# Minibinder design against a Hymenobacter PepSY-like protein

The target is a beta-lactamase-inhibitor-like PepSY-like domain-containing protein from Hymenobacter.

Target sequence: MDILNMKRIVALLFCCALTSHLYAQTYLAKNAMRTREIPVPKNVVKKFKRTYPNAHIDSCYVYGNVEAKEEHYMFYSRQQNRVLNVAFDRHCAFTESKTEISIEELPIALQKTISQNSFHAESIGKVFKLVGSRRKNEIEYLVECFTNYQGNQLKIPMYFNAAGFGANPGFR

Starting binder: MREYIIANYPQYFLGDKEESLAALREELENAKEAYAESKGLPAEIREDYRQAILLYKYLIDKVEAQ

In silico complex, binder last:
């Protein structure tokens, strides 16, 4: 068994899991993609630029199992100084996005949860609208909660459905 | 905070405690290896790996305390 290749596959899968957190079926595949050594196809870049003409691309990564034809292209970008992360599949089809929004754009129930500090977090970071989740749990929002853990600032991503109630995409 | 953690990570809190700890310890070691091997990746991705290490340690502590 090639332990080094497995470890690189795990590393790439974990990074993708943090971005989407729960999905991962390609994440244990061997031959992990190396993002900066595999060029993103020009048609995918064109699709992103047509869809988001005012976005500035910070970086673009290829992830998933290329040998099994399960690769995705993730764009990390900004639009009007807000985070815009968008993924496309190998056929140039939109699969998911993570877009920074203001707290006022959240469902009222979630706004109340934040204003009442029901998380008991030290602070609330950015909030995001999630579109195209591959899970059936209807997760639509992500709130970054920060807490102090052993002298470090820990970011805990918290996921919510359309009504603003907490839900883990993997366990609805 | 605890109820929201459980809602977001039920796979580690709703089952057998020792199986959950074993899974979390494996994920923690994988995250440590990923962080160590992430040299040359963008700082944003490296920071995500570092945050994952902290998160798994935190979850282990929470599972152990239940």
């Amino acid at each position: 068994m090639d332990i080094l290749n497995m470890k690189r596959i795990v590393a790439l899968l974990f990074c993708c899991a943090l971005t989407s957190h729960l999905y991962a079926q390609t994440y244990l595949a061997k031959n992990a993609m190396r993002t900066r050594e595999i060029p993103v196809p020009k048609n995918v870049v064109k699709k992103f630029k047509r869809t988001y003409p005012n976005a500035h691309i910070d970086s673009c990564y290829v992830y998933g199992n290329v040998e099994a034809k399960e690769e995705h292209y993730m764009f990390y970008s900004r639009q009007q100084n807000r985070v815009l992360n968008v993924a496309f599949d190998r056929h140039c089809a939109f699969t998911e996005s993570k877009t920074e929004i203001s707290i006022e754009e959240l469902p009222i129930a979630l706004q109340k949860t934040i204003s009442q500090n029901s998380f008991h977090a030290e602070s609330i970071g950015k909030v995001f609208k999630l579109v195209g989740s591959r899970r059936k749990n209807e997760i639509e929002y992500l709130v970054e909660c920060f807490t102090n853990y052993q002298g470090n600032q820990l970011k805990i991503p918290m996921y919510f459905n359309a009504a603003g109630f907490g839900a883990n995409p993997g366990f609805r | 905070m605890r109820e929201y953690i459980i809602a977001n990570y039920p796979q580690y809190f709703l089952g057998d405690k020792e199986e959950s700890l074993a899974a979390l310890r494996e994920e923690l070691e994988n995250a440590k290896e990923a962080y160590a091997e992430s040299k040359g990746l963008p700082a944003e991705i490296r920071e995500d790996y570092r945050q994952a290490i902290l998160l798994y340690k935190y979850l282990i502590d929470k599972v152990e305390a239940q």

All structures and binding effects here are computer predictions, not measurements.

## 1. E44->S/I53->V/E64->K

All three edits lie in the binder's third helix, where E44 rests against target Y76, while I53 and E64 make no lasting target contact. In a word, the predicted effect is neutral. The binder shifts and the short serine loses Y76, suggesting that this contact matters little in the starting design, which remains the current lead.

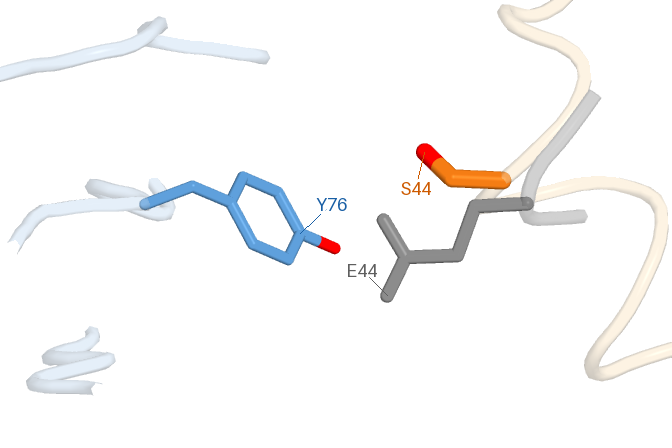
E44->S near target Y76, with the old side chain gray, the new one orange and target residues blue. In every panel, a dashed line is a polar contact in that particular model; a bond that most other predictions lack is treated as absent in the text.

## 2. L41->K

Binder L41, in the loop before helix 3, has no steady partner on the target. According to the prediction, lysine makes the binder no better or worse at holding the target. It reaches target M33 in a shifted pose, to no apparent benefit, and is not kept.

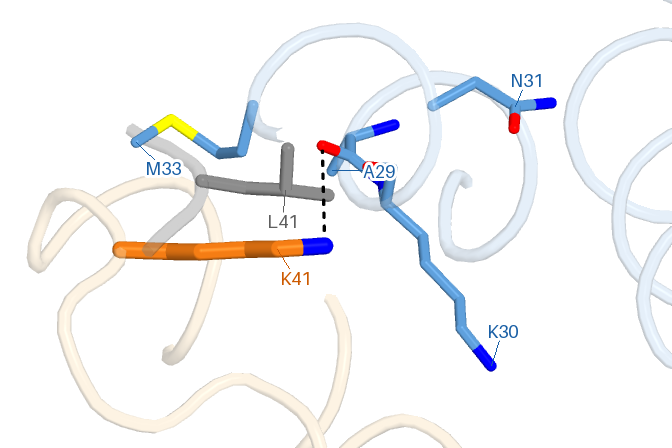
L41->K with target A29, K30, N31 and M33.

## 3. L55->M

Binder L55, in helix 3, grazes target L154 and I156. The computed verdict is unchanged binding, so leucine stays. Flexible methionine sits more fully against both residues, but binder N8 loses its backbone hydrogen bond to target N168, perhaps cancelling the gain.

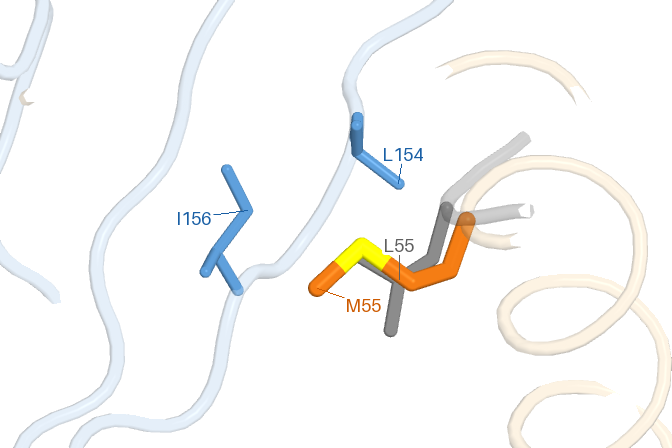
L55->M beside target L154 and I156.

## 4. Y9->I/E37->W/I45->M

Binder Y9, in helix 1, brushes target P157 and N168. Binder E37, in helix 2, has no steady contact, and I45, in helix 3, leans on target Y61. Modelled with the target, this variant seems a far weaker binder and is dropped. No reliable pose emerges, so contacts cannot show which edit is responsible.

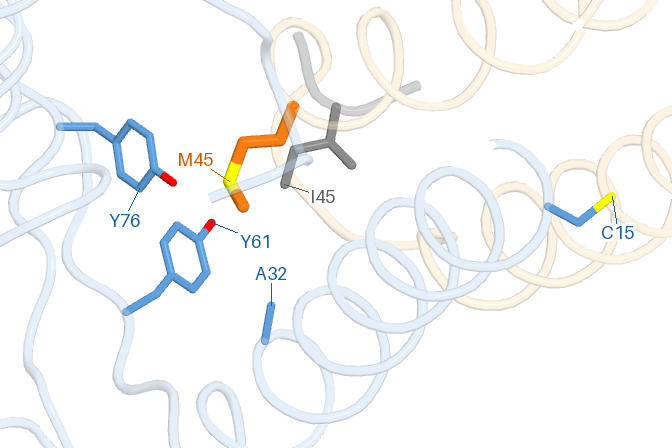
I45->M with target C15, A32, Y61 and Y76.

## 5. A31->G/Q51->E/Y56->K

Binder Q51, in helix 3, hydrogen bonds to the backbone of target Q153 and K155 and lies against L154 and K155. Binder A31 and Y56 have no regular partners. Given these edits, the model would expect essentially unaltered binding, and the current lead stands. Glutamate gives up the backbone bonds for a salt bridge with target K155, while binder L54 gains target Y149 and L154. The exchange may be roughly even.

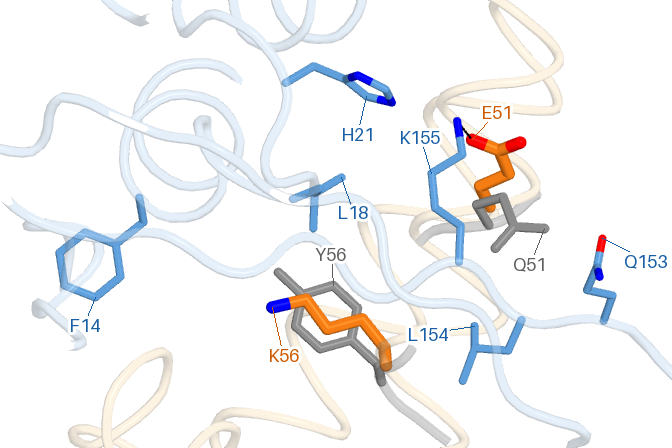
Q51->E/Y56->K with target residues including Q153, L154 and K155.

## 6. E33->D/P42->Q/L55->A

Binder P42, in the loop before helix 3, touches target Y61; L55 skims target L154 and I156; E33 has no steady contact. Summed up in a word, the prediction is worse, and the edits are discarded. Glutamine leaves Y61 and only grazes target R34, while alanine no longer reaches I156. Binder I5 also loses target M158, and N8 its bond to target N168. Reduced nonpolar contact is a plausible cause.

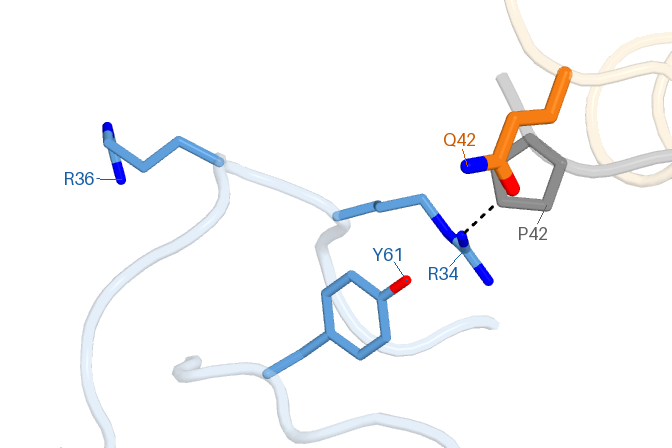
P42->Q with target R34, R36 and Y61.

## 7. L55->M/Y56->W/Y58->A

In binder helix 3, Y58 nestles against target Y149, L154 and I156, L55 lightly touches the latter two, and Y56 has no steady partner. The prediction makes this variant much worse at holding the target, with no dependable pose, and it is dropped. L55->M was harmless alone, so suspicion falls on removing the Y58 ring from its hydrophobic patch, though the bulky tryptophan could also contribute.

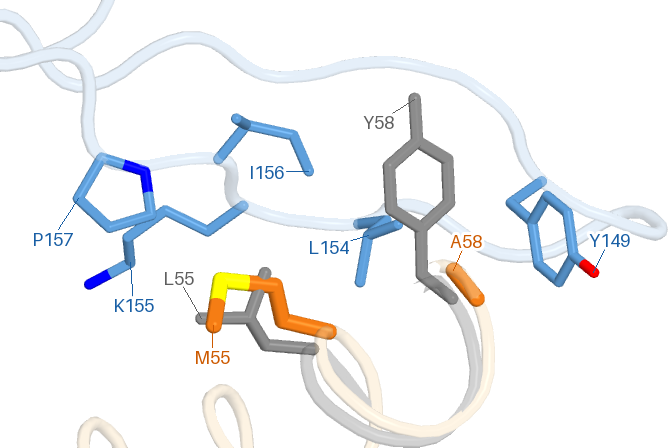
L55->M/Y58->A with target Y149, L154, K155, I156 and P157.

## 8. N8->T/E44->S/Y58->F

Binder N8, in helix 1, touches target M158 and hydrogen bonds to the Y159 backbone and, through its own backbone, to N168. Binder E44 meets target Y76, and Y58 covers target Y149, L154 and I156. The modelled verdict is unchanged binding, and nothing is kept.

Phenylalanine preserves the Y58 contacts, suggesting that the ring matters more than the hydroxyl. Threonine touches target Y159 and keeps the N168 bond, but not the Y159 bond. Serine again loses Y76, and binder I5 slips off target I156 and M158.

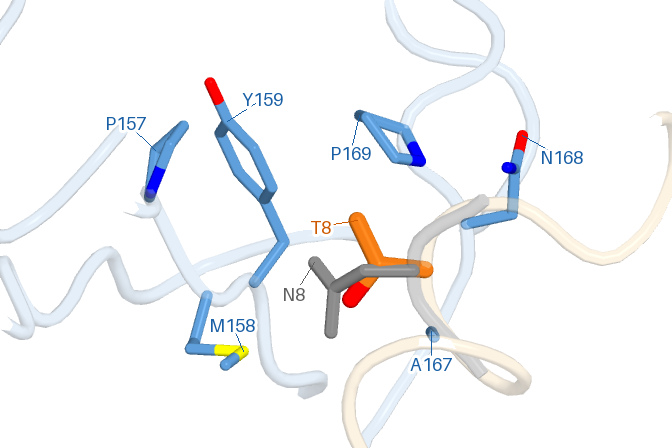
N8->T with target P157, M158, Y159 and N168.

## 9. I5->Q/A34->L/L54->F

Binder I5, in helix 1, lies against target I156 and M158, and L54, in helix 3, against target N152. Binder A34 has no lasting contact. In the modelled complex this variant appears to bind more weakly, so it is set aside. Polar glutamine loses both hydrophobic partners, and phenylalanine only skims target Y149 and L154. The binder's M1 contact with target H120 and N8 bond to target N168 also go. Either interface edit could account for the decline.

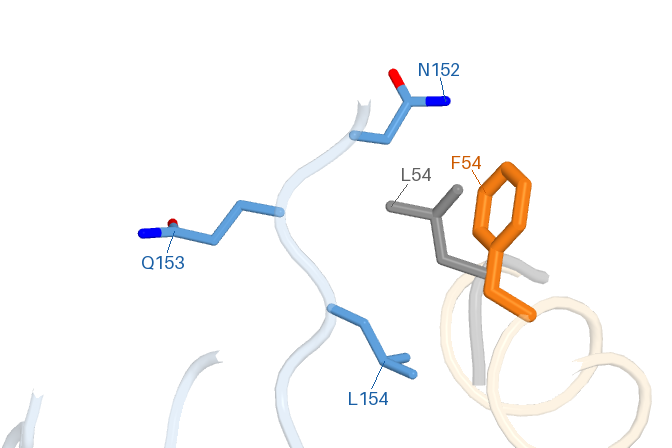
L54->F with target N152, Q153 and L154.

## 10. I5->N/E44->R/L54->M

Binder I5, E44 and L54 contact target I156 and M158, Y76, and N152, respectively. With these edits the model expects diminished binding, and the current lead stays. Arginine hydrogen bonds to target S59 and methionine reaches target Y149, but asparagine holds nothing steadily. A polar residue probably suits position 5 poorly, although both trials testing one also change L54.

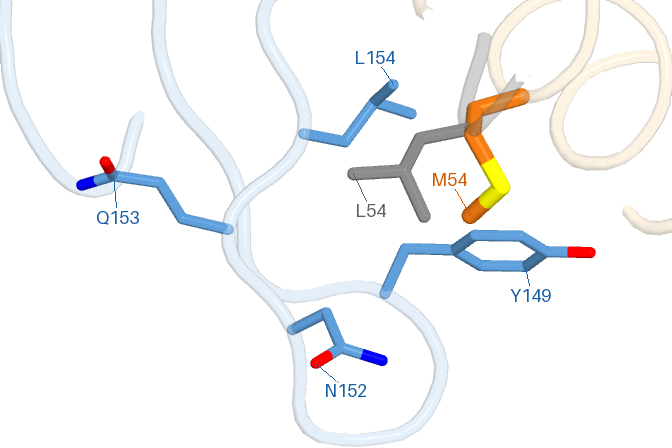
L54->M with target Y149, N152, Q153 and L154.

## 11. L41->K/P42->Y/E44->V

These edits cluster at the start of binder helix 3, where P42 touches target Y61, E44 touches target Y76, and L41 has no steady partner. In one word, the forecast is better, and this becomes the current lead.

In the shifted pose, tyrosine lies against target R36, valine grazes target Y61 and Y76, and lysine has no steady contact. Binder N8 gains contact with target Y159 but loses its N168 bond. An aromatic ring against arginine could explain the improvement, especially as L41->K did nothing alone, but P42->Y is not isolated.

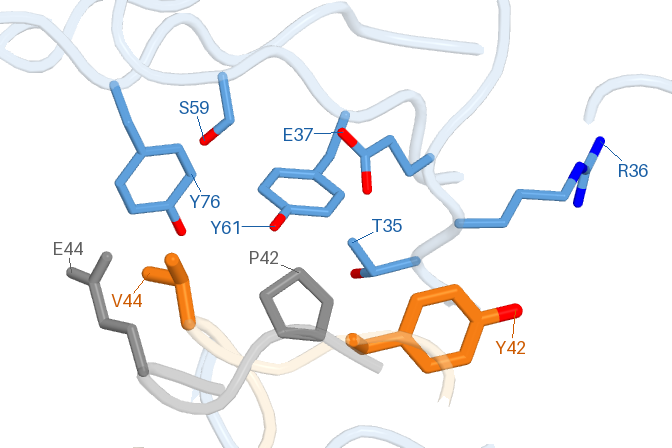
P42->Y/E44->V with target residues including R36, Y61 and Y76.

## 12. A7->G/Q51->I/A52->G

In the current lead, binder A7 touches target G166 and shares a backbone hydrogen bond with N168. Binder Q51 bonds to the backbone of target Q153 and K155, and A52 has no steady contact. According to the prediction, these edits leave the binder far worse at holding the target, and they are dropped.

G7 only brushes N168. Isoleucine still touches K155 but can form neither glutamine's hydrogen bonds nor the salt bridge that glutamate offered. Those losses may combine with glycine's tendency to loosen helices.

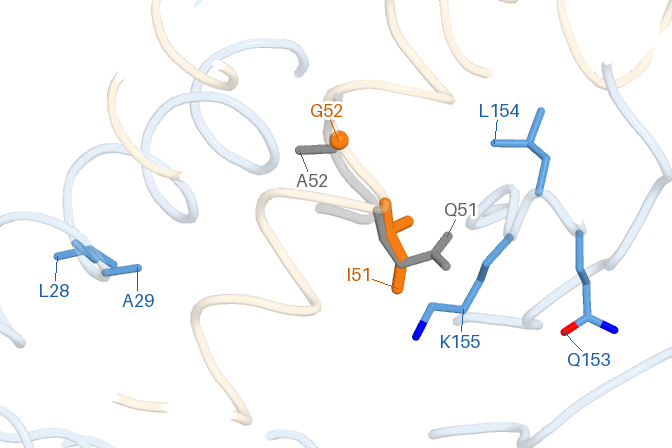
Q51->I/A52->G with target L28, A29, Q153, L154 and K155.

## 13. N8->T/P10->G/V44->E

Binder N8 now touches target M158 and Y159 and bonds to the backbone of Y159 and A167. Binder P10, also in helix 1, rests on target N168, and V44 grazes target Y61 and Y76. The computed verdict is greatly improved binding, making this the current lead.

Threonine keeps the Y159 bond and regains the backbone bond to N168. Binder Y9 now bonds to the target P157 backbone and Q11 to target N168, while G10 and the restored E44 make only faint contacts. Since N8->T belonged to a neutral variant in trial 8, removing the rigid proline may be what lets this stretch settle, though no variant tests that alone.

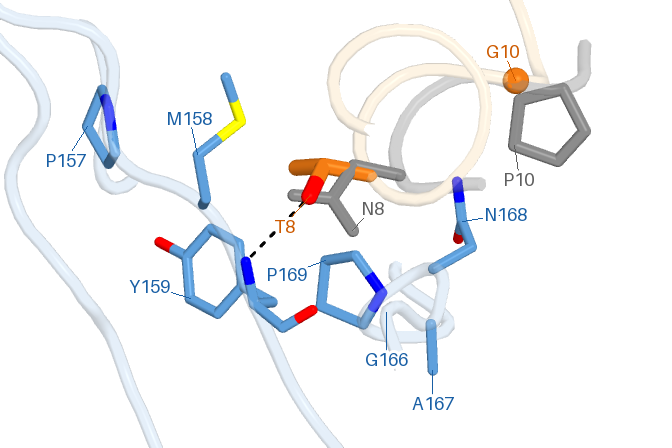
N8->T/P10->G with target residues including P157, Y159 and N168.

## 14. E27->L

Binder E27, in helix 2, makes only glancing contact with target L22. The modelled variant looks like a much weaker binder, so glutamate stays. Leucine finds no steady partner. The pose shifts, and although binder E44 gains a bond to target Y61, both T8 and Q11 lose theirs to target N168. Those losses may explain the drop, but the local contacts do not show why this edit causes them.

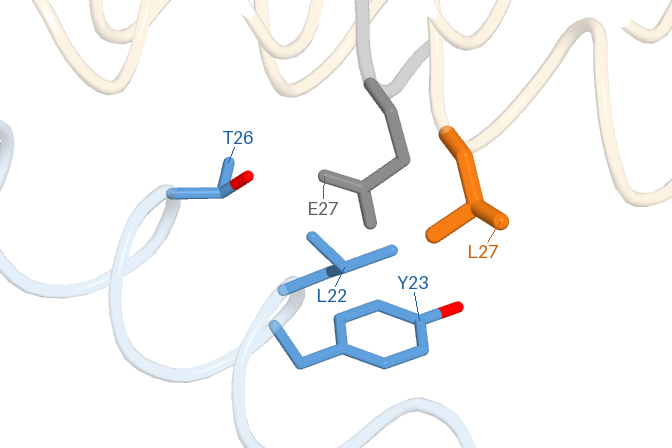
E27->L with target L22, Y23 and T26.

## 15. Y49->N

In the current lead, binder Y49, in helix 3, touches target A29 and hydrogen bonds to the backbone of A29 and K30. Given Y49->N, the model would expect improved binding, and the variant becomes the current lead.

Asparagine sits against target A32 and bonds to the M33 backbone. Binder K41 gains a salt bridge with target E37, Y42 reaches target T35, and E44 bonds to target Y61, though Y4 loses target F160. The smaller polar side chain probably lets this target loop fit more closely against the binder.

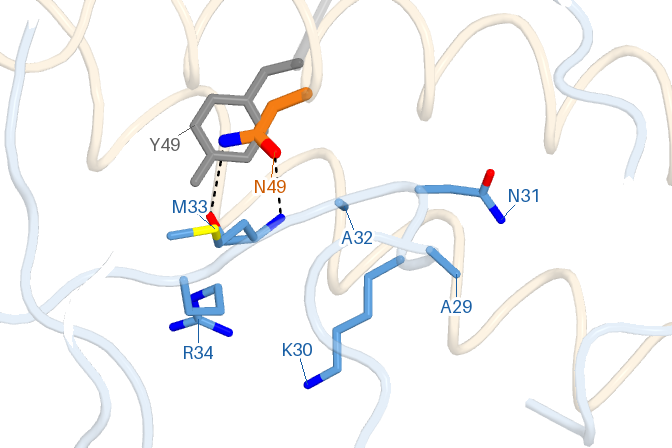
Y49->N with the target loop from A29 to R34.

## 16. M1->F/E44->S/Y58->F

Binder M1 touches target F119, H120 and A121 and shares a backbone hydrogen bond with F119. Binder E44 now bonds to target S59 and Y61 and touches Y76, while Y58 covers target Y149, L154 and I156. Put briefly, the prediction is far worse, and the edits are not kept.

F58 preserves its contacts. F1 reaches target T147 and M158 but loses A121 and the backbone bond, and serine loses all the E44 contacts. E44->S was tolerated earlier, when glutamate made no hydrogen bonds to the target, so it may cost more now. M1->F is also a plausible cause.

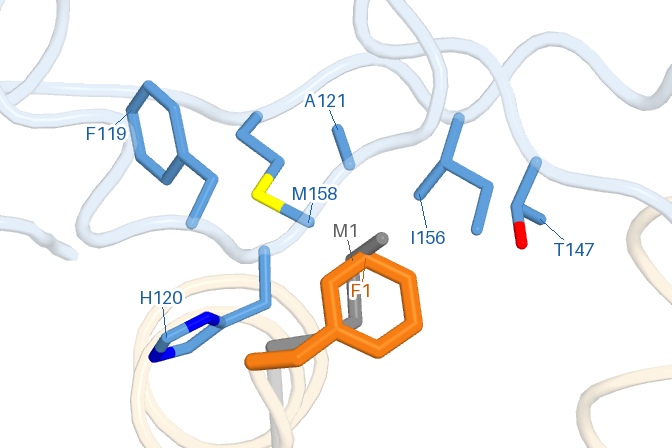
M1->F with target F119, H120, A121, T147, I156 and M158.

## What the predictions favor

The best design comes from trial 15 and carries N8->T/P10->G/L41->K/P42->Y/Y49->N. Its modelled interface is confident, and its predicted binding is far better than the starting design's.

Final binder: MREYIIATYGQYFLGDKEESLAALREELENAKEAYAESKGKYAEIREDNRQAILLYKYLIDKVEAQ

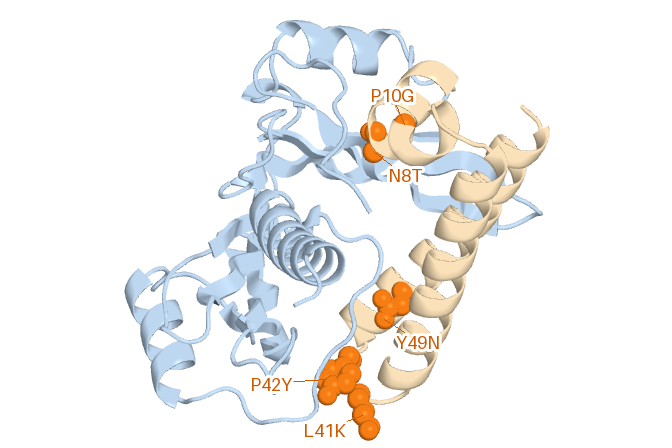
The whole final complex, with the target pale blue, the binder pale orange and side chains that differ from the start as orange spheres.

At the binder's N-terminus, the predictions favor keeping M1 and Y4 against the target surface around F119. They also favor A7, T8, Y9 and Q11 hydrogen bonding to target P157, Y159 and N168, with glycine at position 10 as part of that combination.

Along helix 3, the models favor an aromatic ring at 58 and a sizeable nonpolar side chain at 55, near target L154 and I156. Position 51 suits a polar or acidic partner for target K155, and binder K57 and D61 hold target Y149.

Toward the target's N31 to E37 loop and its Y61, the preferred binder residues are a small polar N49, aromatic Y42, nonpolar I45 and hydrogen-bonding E44. Complementary charges complete the modelled interface: binder E33 and E37 pair with target R34, binder K41 with target E37, and binder D48 with target K155.

The predictions argue most directly against E27->L. On the weaker evidence of combined edits, they also discourage polar residues at 5, alanine at 55 or 58, isoleucine at 51, glycine at 7 or 52, phenylalanine at 1, and shortening E44 once it forms hydrogen bonds.